The starting design is an antibody Fv, made of a VH and a VL domain, set against a tail assembly chaperone, or possibly one domain of it. All structures and binding outcomes here are computational estimates, and none has been measured.

Target sequence: MTAKFKLVPGGTFKHNVEIPMAGTDELQKLEFVFKRLNTDELKDVQKNFQTRVEELDEQYKTTALSATERDEILRPYMVEYVLAVAEGWELKDEFGAENLAVLLVNYPRAFEAISIQYQRELWSIRQKP

Starting design: VH: EVQLQQSGPELVQPGASVKISCKTSGYFFFFLAFHWVKQSHGKSLEWIGGIFAFLFEISYKQSFKDKATLTVDKSSSTAYMELNSLTSEDSAVYYCATDPYPYWGQGTLVTVSA VL: DILLTQSPAILSVSPGERVSFSCRASQSISTSAHWFQQRINGSPRLLIEYTSTLESGIPSRFSGSGSGTDFTLTINSVESEDIADYYCQQYSLDLTTFGSGTKLEIK

The two are predicted to dock like this:
């Protein structure tokens, strides 16, 4: 039987994201089904999002935005980022743009947690012998 | 080899301020969190605070909230920490470190002398 | 604030011996314990994240275990290059604490 090497592995992997919640020091865990992006795919996702941030900052460089106002404007793009790197979660709530927006509104640090922990797990996979 | 390059050592008077820089490659700057850590001579590592560069979200250890100010400059891919109202207790080596990629700067020695 | 207590303060062992470093948290941190190495005049280097996940490039003689409040870093067979200070860390996005450290010496 020939070895089954796949030049383009694709697929998904499951990983728990630890998300802060107000009123407790205990991190909440939420399992996502993440896409196994290659280096170029991840760079494209990150560059697209970075472009949106840069456009916002250029548009408002002479106008003061609060951190809250900036986050509200960016939230649809944060949802787009999560949809680009993940395709599901363990919740019974349907995974998609609407419920991701609800997550980000109720858990303000969720985007940071998802972004950092996805990248860390993807980094670990790439470096594993 | 990826490294964080910190500014050089500082010898300062009590009551002064110092601003330490931490320069990184700009390519991944927005998707990093930058953390600052204090290490007094012969002592353990002490977390000062962190900044998520994309959102400018800043967290401080409570004891450093009035001592340290964290900022980032996107155009130079540089993170900064300013320490104010320096006393001899602030004499230490200060490190920057990143997340998710666990890189550390070489450290910046701050010496506060009368 | 979570306090991380490391013991002992100094470990002195011979090359090739197995050594274990202890870290105790003042309250449960689940598996959010990380381990760092700092050689003389060096910056800290991450060895293990999330209790037991070995970082890329770290020799397999290093391993981690534990949960809740008690965590252990183990070097299966100590080498001279392992002379360093070792720190445990509790990490969350908002709250980060380092342990008191354990110095490893080679006899």
């Amino acid at each position: 039987m020939t070895a089954k090497f796949k030049l383009v592995p694709g697929g998904t992997f499951k990983h728990n994201v630890e998300i802060p919640m107000a009123g407790t020091d205990e991190l909440q865990k939420l399992e996502f089904v993440f896409k196994r992006l290659n280096t170029d795919e991840l760079k494209d996702v990150q560059k697209n999002f970075q472009t949106r941030v840069e456009e916002l900052d250029e548009q408002y460089k002479t106008t003061a935005l609060s951190a809250t106002e900036r986050d509200e404007i960016l939230r649809p793009y944060m949802v787009e980022y999560v949809l680009a790197v993940a395709e599901g979660w363990e919740l019974k709530d349907e995974f998609g743009a609407e419920n991701l927006a609800v997550l980000l509104v109720n858990y303000p640090r969720a985007f940071e947690a998802i972004s950092i922990q996805y990248q860390r797990e993807l980094w670990s996979i790439r470096q594993k012998p | 080899e990826v490294q964080l390059q910190q500014s050089g050592p500082e010898l300062v008077q009590p009551g002064a301020s110092v601003k330490i820089s931490c320069k990184t490659s700009g390519y991944f700057f927005f998707f990093l969190a930058f953390h600052w850590v204090k290490q007094s001579h012969g002592k353990s590592l002490e977390w000062i605070g962190g900044i998520f560069a994309f959102l400018f979200e800043i967290s401080y250890k409570q004891s450093f909230k009035d001592k340290a100010t964290l900022t980032v400059d996107k155009s130079s891919s540089t993170a900064y920490m300013e320490l104010n109202s320096l006393t001899s207790e602030d004499s230490a080596v200060y490190y920057c470190a990143t997340d998710p990629y666990p890189y550390w700067g070489q450290g910046t020695l701050v010496t506060v002398s009368a | 604030d979570i306090l991380l207590t490391q013991s002992p303060a100094i470990l002195s062992v011979s090359p090739g011996e197995r050594v274990s470093f202890s870290c105790r948290a003042s309250q449960s941190i689940s598996t959010s314990a990380h381990w760092f190495q700092q050689r003389i005049n060096g910056s800290p280097r991450l060895l293990i994240e999330y209790t037991s996940t070995l970082e890329s490039g770290i020799p397999s003689r290093f391993s981690g275990s534990g949960s809740g409040t008690d965590f252990t870093l183990t070097i299966n067979s100590v080498e001279s290059e392992d002379i360093a200070d070792y720190y445990c860390q509790q990490y969350s996005l908002d709250l980060t604490t380092f342990g008191s450290g354990t110095k490893l010496e080679i006899k």

Residues are numbered sequentially along each chain, not by an antibody scheme. Binder residues carry VH or VL, and all others belong to the target.

The Fv lies across a largely helical surface. VH Phe31 in CDR-H1 rests against Gln46, Phe49 and Tyr81, while the greasy CDR-H2 loop reaches Val53, Met78 and Phe111. CDR-H3 covers Ile116, Gln119, Arg120 and Trp123. VH Asp99 and VL Glu49 form salt bridges with Arg120, as VH Glu57 and VL Asp94 do with Arg109.

What happens with VH p.Tyr27Gln + VL p.Ser56Leu?

Result: Predicted binding is essentially unchanged. In CDR-H1, VH Gln27 leans on Lys43 as the tyrosine did. In CDR-L2, VL Leu56 still touches Gln127 but has no hydroxyl to hydrogen-bond with its backbone, which suggests that this bond matters little. The starting design stays.

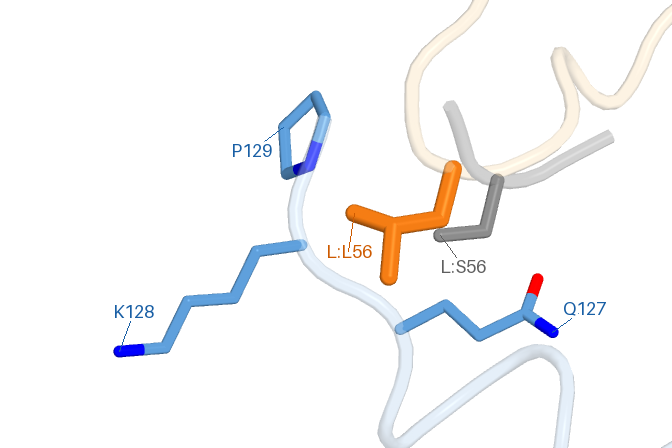
VL p.Ser56Leu is shown near Gln127, Lys128 and Pro129, with the old side chain gray, the new one orange and target residues blue. In every panel, a dashed line is a polar contact in that particular model; the text follows the consensus of the predictions, so the two can differ.

How does VH p.Tyr101Thr + VL p.Ser30Lys fare?

Result: The mutant is expected to be a far weaker binder and is dropped. It cannot be placed reliably on the target, so its contacts are unknown. Threonine removes the CDR-H3 ring that lay against Trp123, and lysine puts a positive charge in CDR-L1 where serine grazed Lys29. Either could be responsible.

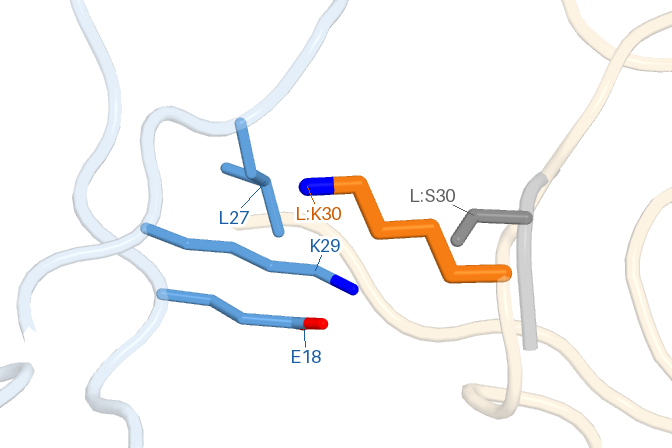
VL p.Ser30Lys is laid onto the earlier design's pose, near Glu18, Leu27 and Lys29.

What does VH p.Leu55Phe + VH p.Pro100Met do?

Result: The pair is strongly disfavored by the calculation and is set aside. VH Leu55 had touched Met78, and VH Pro100 had nestled among Ile116, Gln119 and Arg120. A bulkier ring might crowd CDR-H2, and losing proline might loosen CDR-H3, but no trustworthy pose emerges to distinguish these possibilities.

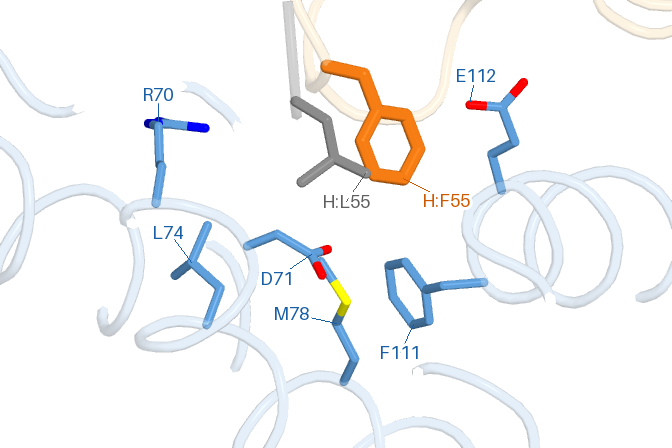
VH p.Leu55Phe is shown with Arg70, Asp71, Leu74, Met78, Phe111 and Glu112.

What about VH p.Phe28Asn + VL p.Ser28Arg?

Result: These swaps are predicted to stabilize the complex, and the mutant becomes the best design so far. VH Phe28 only brushed Gln46, whereas asparagine hydrogen-bonds to Gln50. VL Ser28 had no lasting partner, whereas the long, positive arginine forms a salt bridge with Glu26. CDR-L1 also gains a backbone hydrogen bond between VL Ile29 and Leu27, although VH Glu57 loses its bridge to Arg109. Both swaps match an underused position to a polar neighbor, and either may account for the gain.

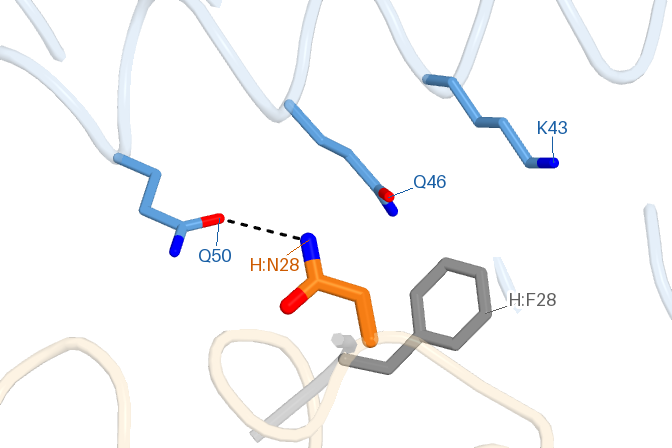
VH p.Phe28Asn is shown beside Lys43, Gln46 and Gln50.

How does VH p.Phe30Leu + VL p.Ser30Pro compare?

Result: The calculation finds little difference, and neither swap is kept. The smaller VH Leu30 holds on to Gln50 and Val53 but no longer reaches Phe49. VL Pro30 cannot make the serine's hydrogen bond to Glu18. New CDR-H2 contacts with Leu74, Met78 and Phe111 may offset these losses.

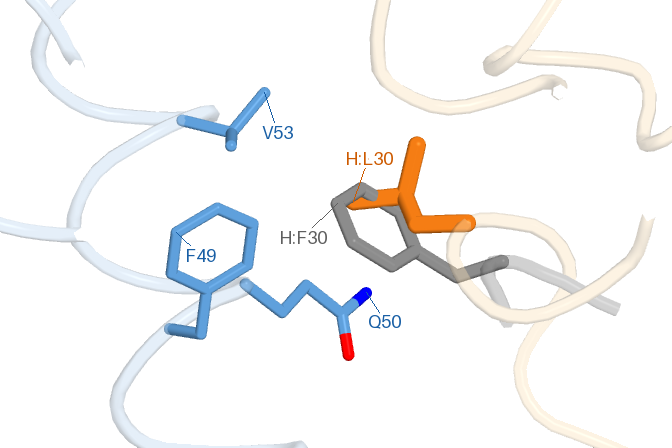
VH p.Phe30Leu is shown with Phe49, Gln50 and Val53.

What follows from VH p.Asp99Ser + VH p.Pro102Ile, both in CDR-H3?

Result: Predicted binding is weaker, so the mutant is dropped. The short, neutral VH Ser99 gives up the salt bridge to Arg120 and most of the contact with Ile116. VH Ile102 meets Arg120, where proline only skimmed Trp123. A plausible reading is that serine removes interactions without supplying enough in return, though the swaps are not tested separately.

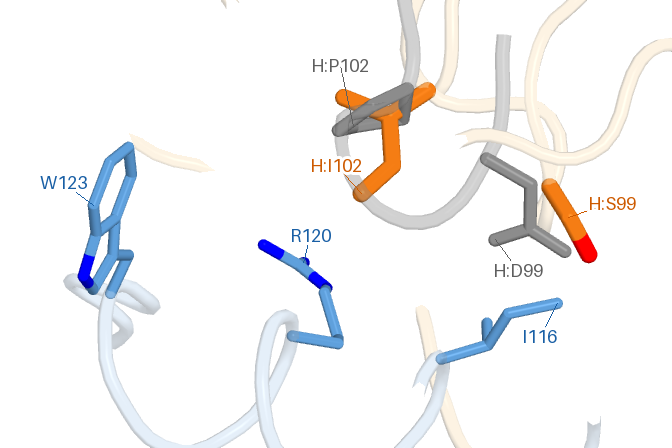
VH p.Asp99Ser + VH p.Pro102Ile is shown near Ile116, Arg120 and Trp123.

What is the effect of VH p.Asn28Gln + VL p.Tyr50Arg?

Result: The mutant is about level by the score, and the best design so far stands. The longer VH Gln28 loses the hydrogen bond to Gln50. In CDR-L2, VL Tyr50 lay against His15 and Arg120, while arginine only grazes them and Glu121. VH Leu55 picks up Phe49, but the contacts do not clearly explain why the losses cost so little.

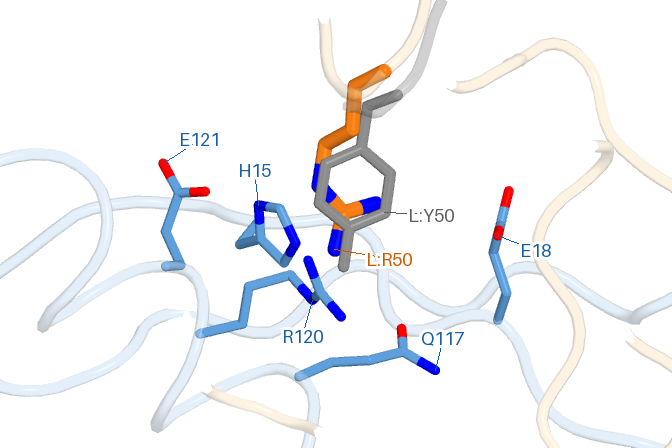
VL p.Tyr50Arg is shown among His15, Glu18, Gln117, Arg120 and Glu121.

Where does VH p.Phe31Gln + VH p.Pro100Glu lead?

Result: This pair is predicted to destabilize the complex greatly and is discarded. No dependable bound arrangement is found. Glutamine replaces the ring that sat against Phe49 and Tyr81, while glutamate brings a charge to a position touching the nonpolar Ile116. Both may be too polar for their surroundings, even with Arg120 nearby.

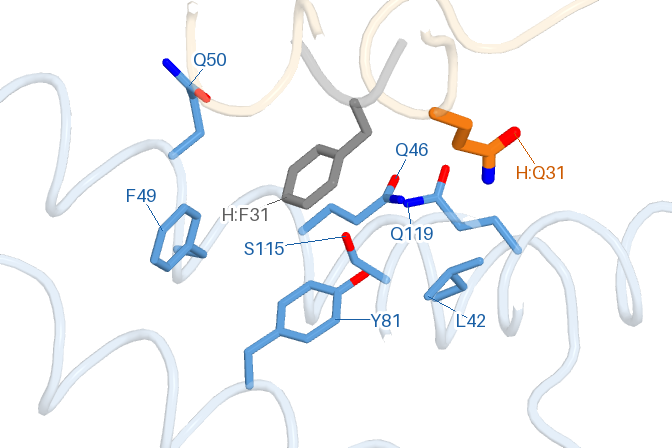
VH p.Phe31Gln is shown with Leu42, Gln46, Phe49, Gln50, Tyr81, Ser115 and Gln119.

What happens with VH p.Asn28Gln + VL p.Arg28Tyr?

Result: The mutant is inferior by the score and is not kept. Neither new side chain finds a consistent partner, so the hydrogen bond to Gln50 and the salt bridge to Glu26 both vanish. The backbone bond to Leu27 goes too. Since VH Gln28 was tolerated in another pairing, losing the VL arginine is the likelier cause.

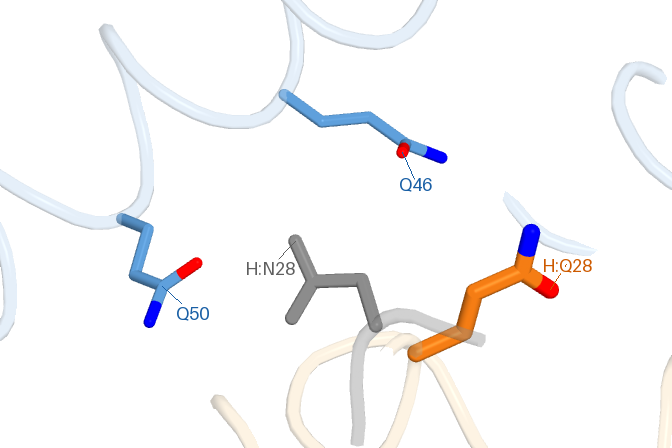
VH p.Asn28Gln is shown near Gln46 and Gln50.

How does VH p.Phe31Tyr + VH p.Leu55Glu + VH p.Tyr101Thr turn out?

Result: Predicted binding is much weaker, and the design is left as it was. The mutant has no credible pose, so explanations are tentative. VH Tyr31 adds a hydroxyl to the ring beside Phe49 and Tyr81. VH Glu55 puts an acid where leucine touched Glu112, risking repulsion. VH Thr101 again removes the ring next to Trp123, and has now featured in two large losses, though never alone.

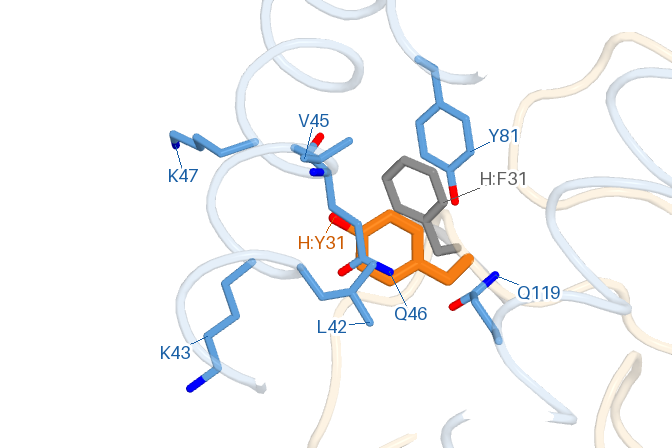
VH p.Phe31Tyr is laid onto the earlier design's pose, with Leu42, Gln46, Tyr81 and Gln119 among the residues drawn.

What comes of VH p.Glu57Thr + VH p.Pro100Met?

Result: The mutant is expected to be a stronger binder and takes over as the best design so far. In CDR-H2, VH Glu57 sat close to the like-charged Glu112. Threonine hydrogen-bonds to that residue and also touches Arg109, plausibly turning repulsion into attraction. VH Met100 keeps the proline's contacts with Ile116 and Arg120 but loses Gln119.

Methionine is evidently acceptable here, which casts suspicion on VH Phe55 in the earlier pairing. Around Arg120, VL Glu55 gains a salt bridge as VH Asp99 loses one. VH Tyr101 also parts from Trp123, so that contact appears dispensable.

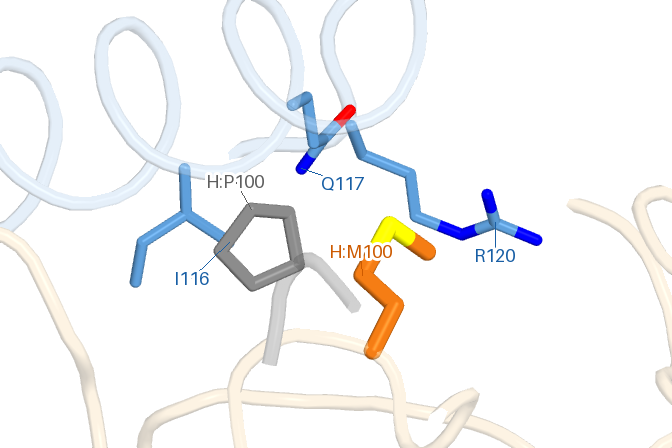
VH p.Pro100Met is shown near Ile116, Gln117 and Arg120, with the old binder laid onto the new pose.

What does VH p.Phe31Leu + VL p.Asp94Thr bring?

Result: The calculation disfavors this mutant, and it is dropped. VH Leu31 retains Phe49, Tyr81 and the backbone hydrogen bond to Gln119, but loses Gln46. Nearby, VH Tyr27 loses its hydrogen bonds to Gln46 and Gln119. In CDR-L3, VL Thr94 still touches Pro20 and Arg109 but cannot form the aspartate's salt bridge. Either the smaller hydrophobe or the missing charge could explain the decline.

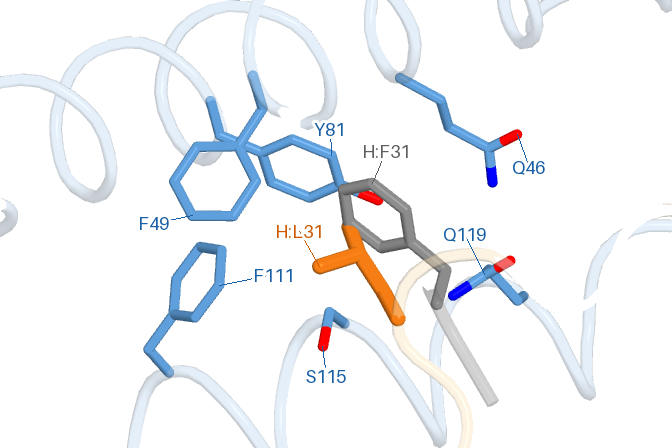
VH p.Phe31Leu is shown with Gln46, Phe49, Tyr81, Phe111, Ser115 and Gln119.

And VH p.Ala33Thr + VL p.Asp94Thr?

Result: Predicted binding hardly moves, so neither swap is adopted. In CDR-H1, VH Thr33 only skirts Ile116, as alanine did. VL Thr94 again trades the Arg109 salt bridge for simple contact. That bridge seems to contribute little, which points to VH Leu31 as the main cost in the previous mutant.

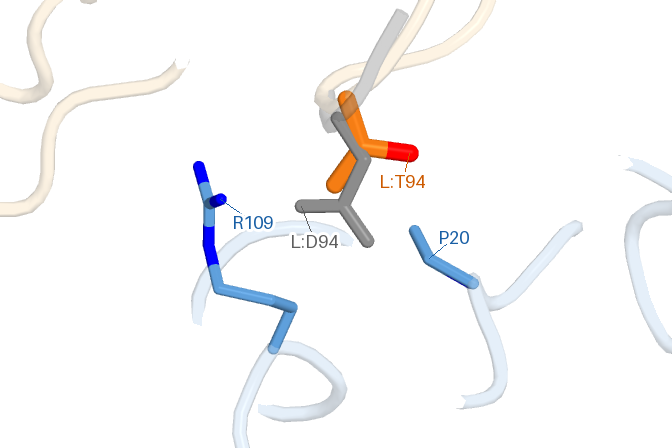
VL p.Asp94Thr is shown beside Pro20 and Arg109.

How does VH p.Phe54Gly + VH p.Asp99Phe perform?

Result: It is superior by the score and becomes the best design so far. VH Asp99, by now touching only Ile116, gives way to a ring that lies against Gln119, Arg120 and Trp123, with a backbone hydrogen bond to Arg120. Aromatic rings suit both tryptophan and the flat end of arginine, offering surface that serine could not. VH Gly54 loses the backbone hydrogen bond to Arg70 and sits only loosely near it and Val53. The new ring is the more obvious source of the gain, but glycine's flexibility may also help.

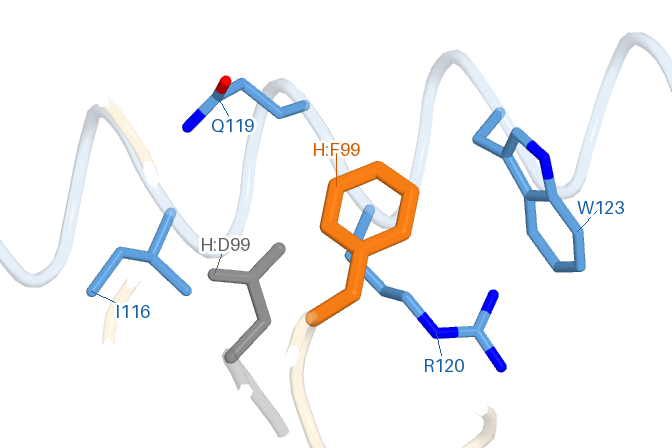
VH p.Asp99Phe is shown with Ile116, Gln119, Arg120 and Trp123.

What happens with VH p.Pro102Leu + VL p.Glu55Ile + VL p.Asp94Thr?

Result: The combination is favored by the calculation, and all three swaps are kept. VH Leu102 adds Trp123 to the proline's contact with Arg120, extending the nonpolar face of CDR-H3. VL Ile55 in CDR-L2 surrenders a salt bridge to Arg120, which still pairs with VL Glu49. VL Thr94 keeps Pro20 but loses the bridge to Arg109. CDR-L1 also regains its bonds to Glu18, Glu26 and Leu27. Better packing may outweigh the lost charges, although no single swap can be credited.

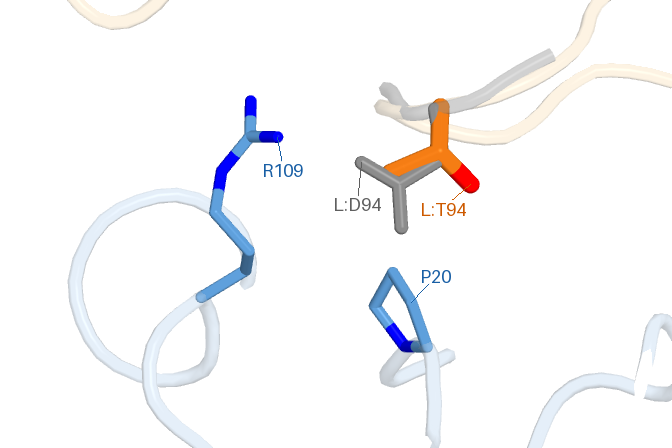
VL p.Asp94Thr is drawn with Pro20 and Arg109.

This last mutant is the best design overall, and its predicted binding is far stronger than that of the starting design, with a confidently modelled interface.

Final design: VH: EVQLQQSGPELVQPGASVKISCKTSGYNFFFLAFHWVKQSHGKSLEWIGGIFAGLFTISYKQSFKDKATLTVDKSSSTAYMELNSLTSEDSAVYYCATFMYLYWGQGTLVTVSA VL: DILLTQSPAILSVSPGERVSFSCRASQRISTSAHWFQQRINGSPRLLIEYTSTLISGIPSRFSGSGSGTDFTLTINSVESEDIADYYCQQYSLTLTTFGSGTKLEIK

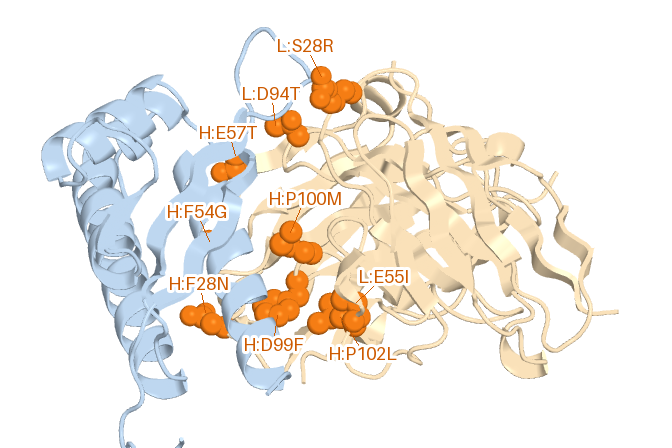
The whole final complex is shown with the target pale blue, the binder pale orange and side chains that differ from the start as orange spheres.

What, then, does this target want from a binder?

The predictions favor a hydrophobic center. It includes phenylalanine at VH 31 against Phe49 and Tyr81, leucine at VH 55 against Phe49, Val53 and Phe111, and VH Phe52 beside Ile116. In CDR-H3, they favor large nonpolar side chains, with VH Phe99, VH Met100 and VH Leu102 together covering the helix from Ile116 to Trp123.

Around that center, they favor polar groups matched to their neighbors: arginine at VL 28 for Glu26, a small neutral hydrogen-bonding residue at VH 57 for Glu112 and, less decisively, asparagine at VH 28 for Gln50. Salt bridges to Arg109 appear optional, and Arg120 seems well served by nonpolar cover plus VL Glu49.

The predictions argue against acids near Glu112 and against replacing VH Phe31, VH Leu55 or VH Tyr101, with the caution that every such swap was made alongside others.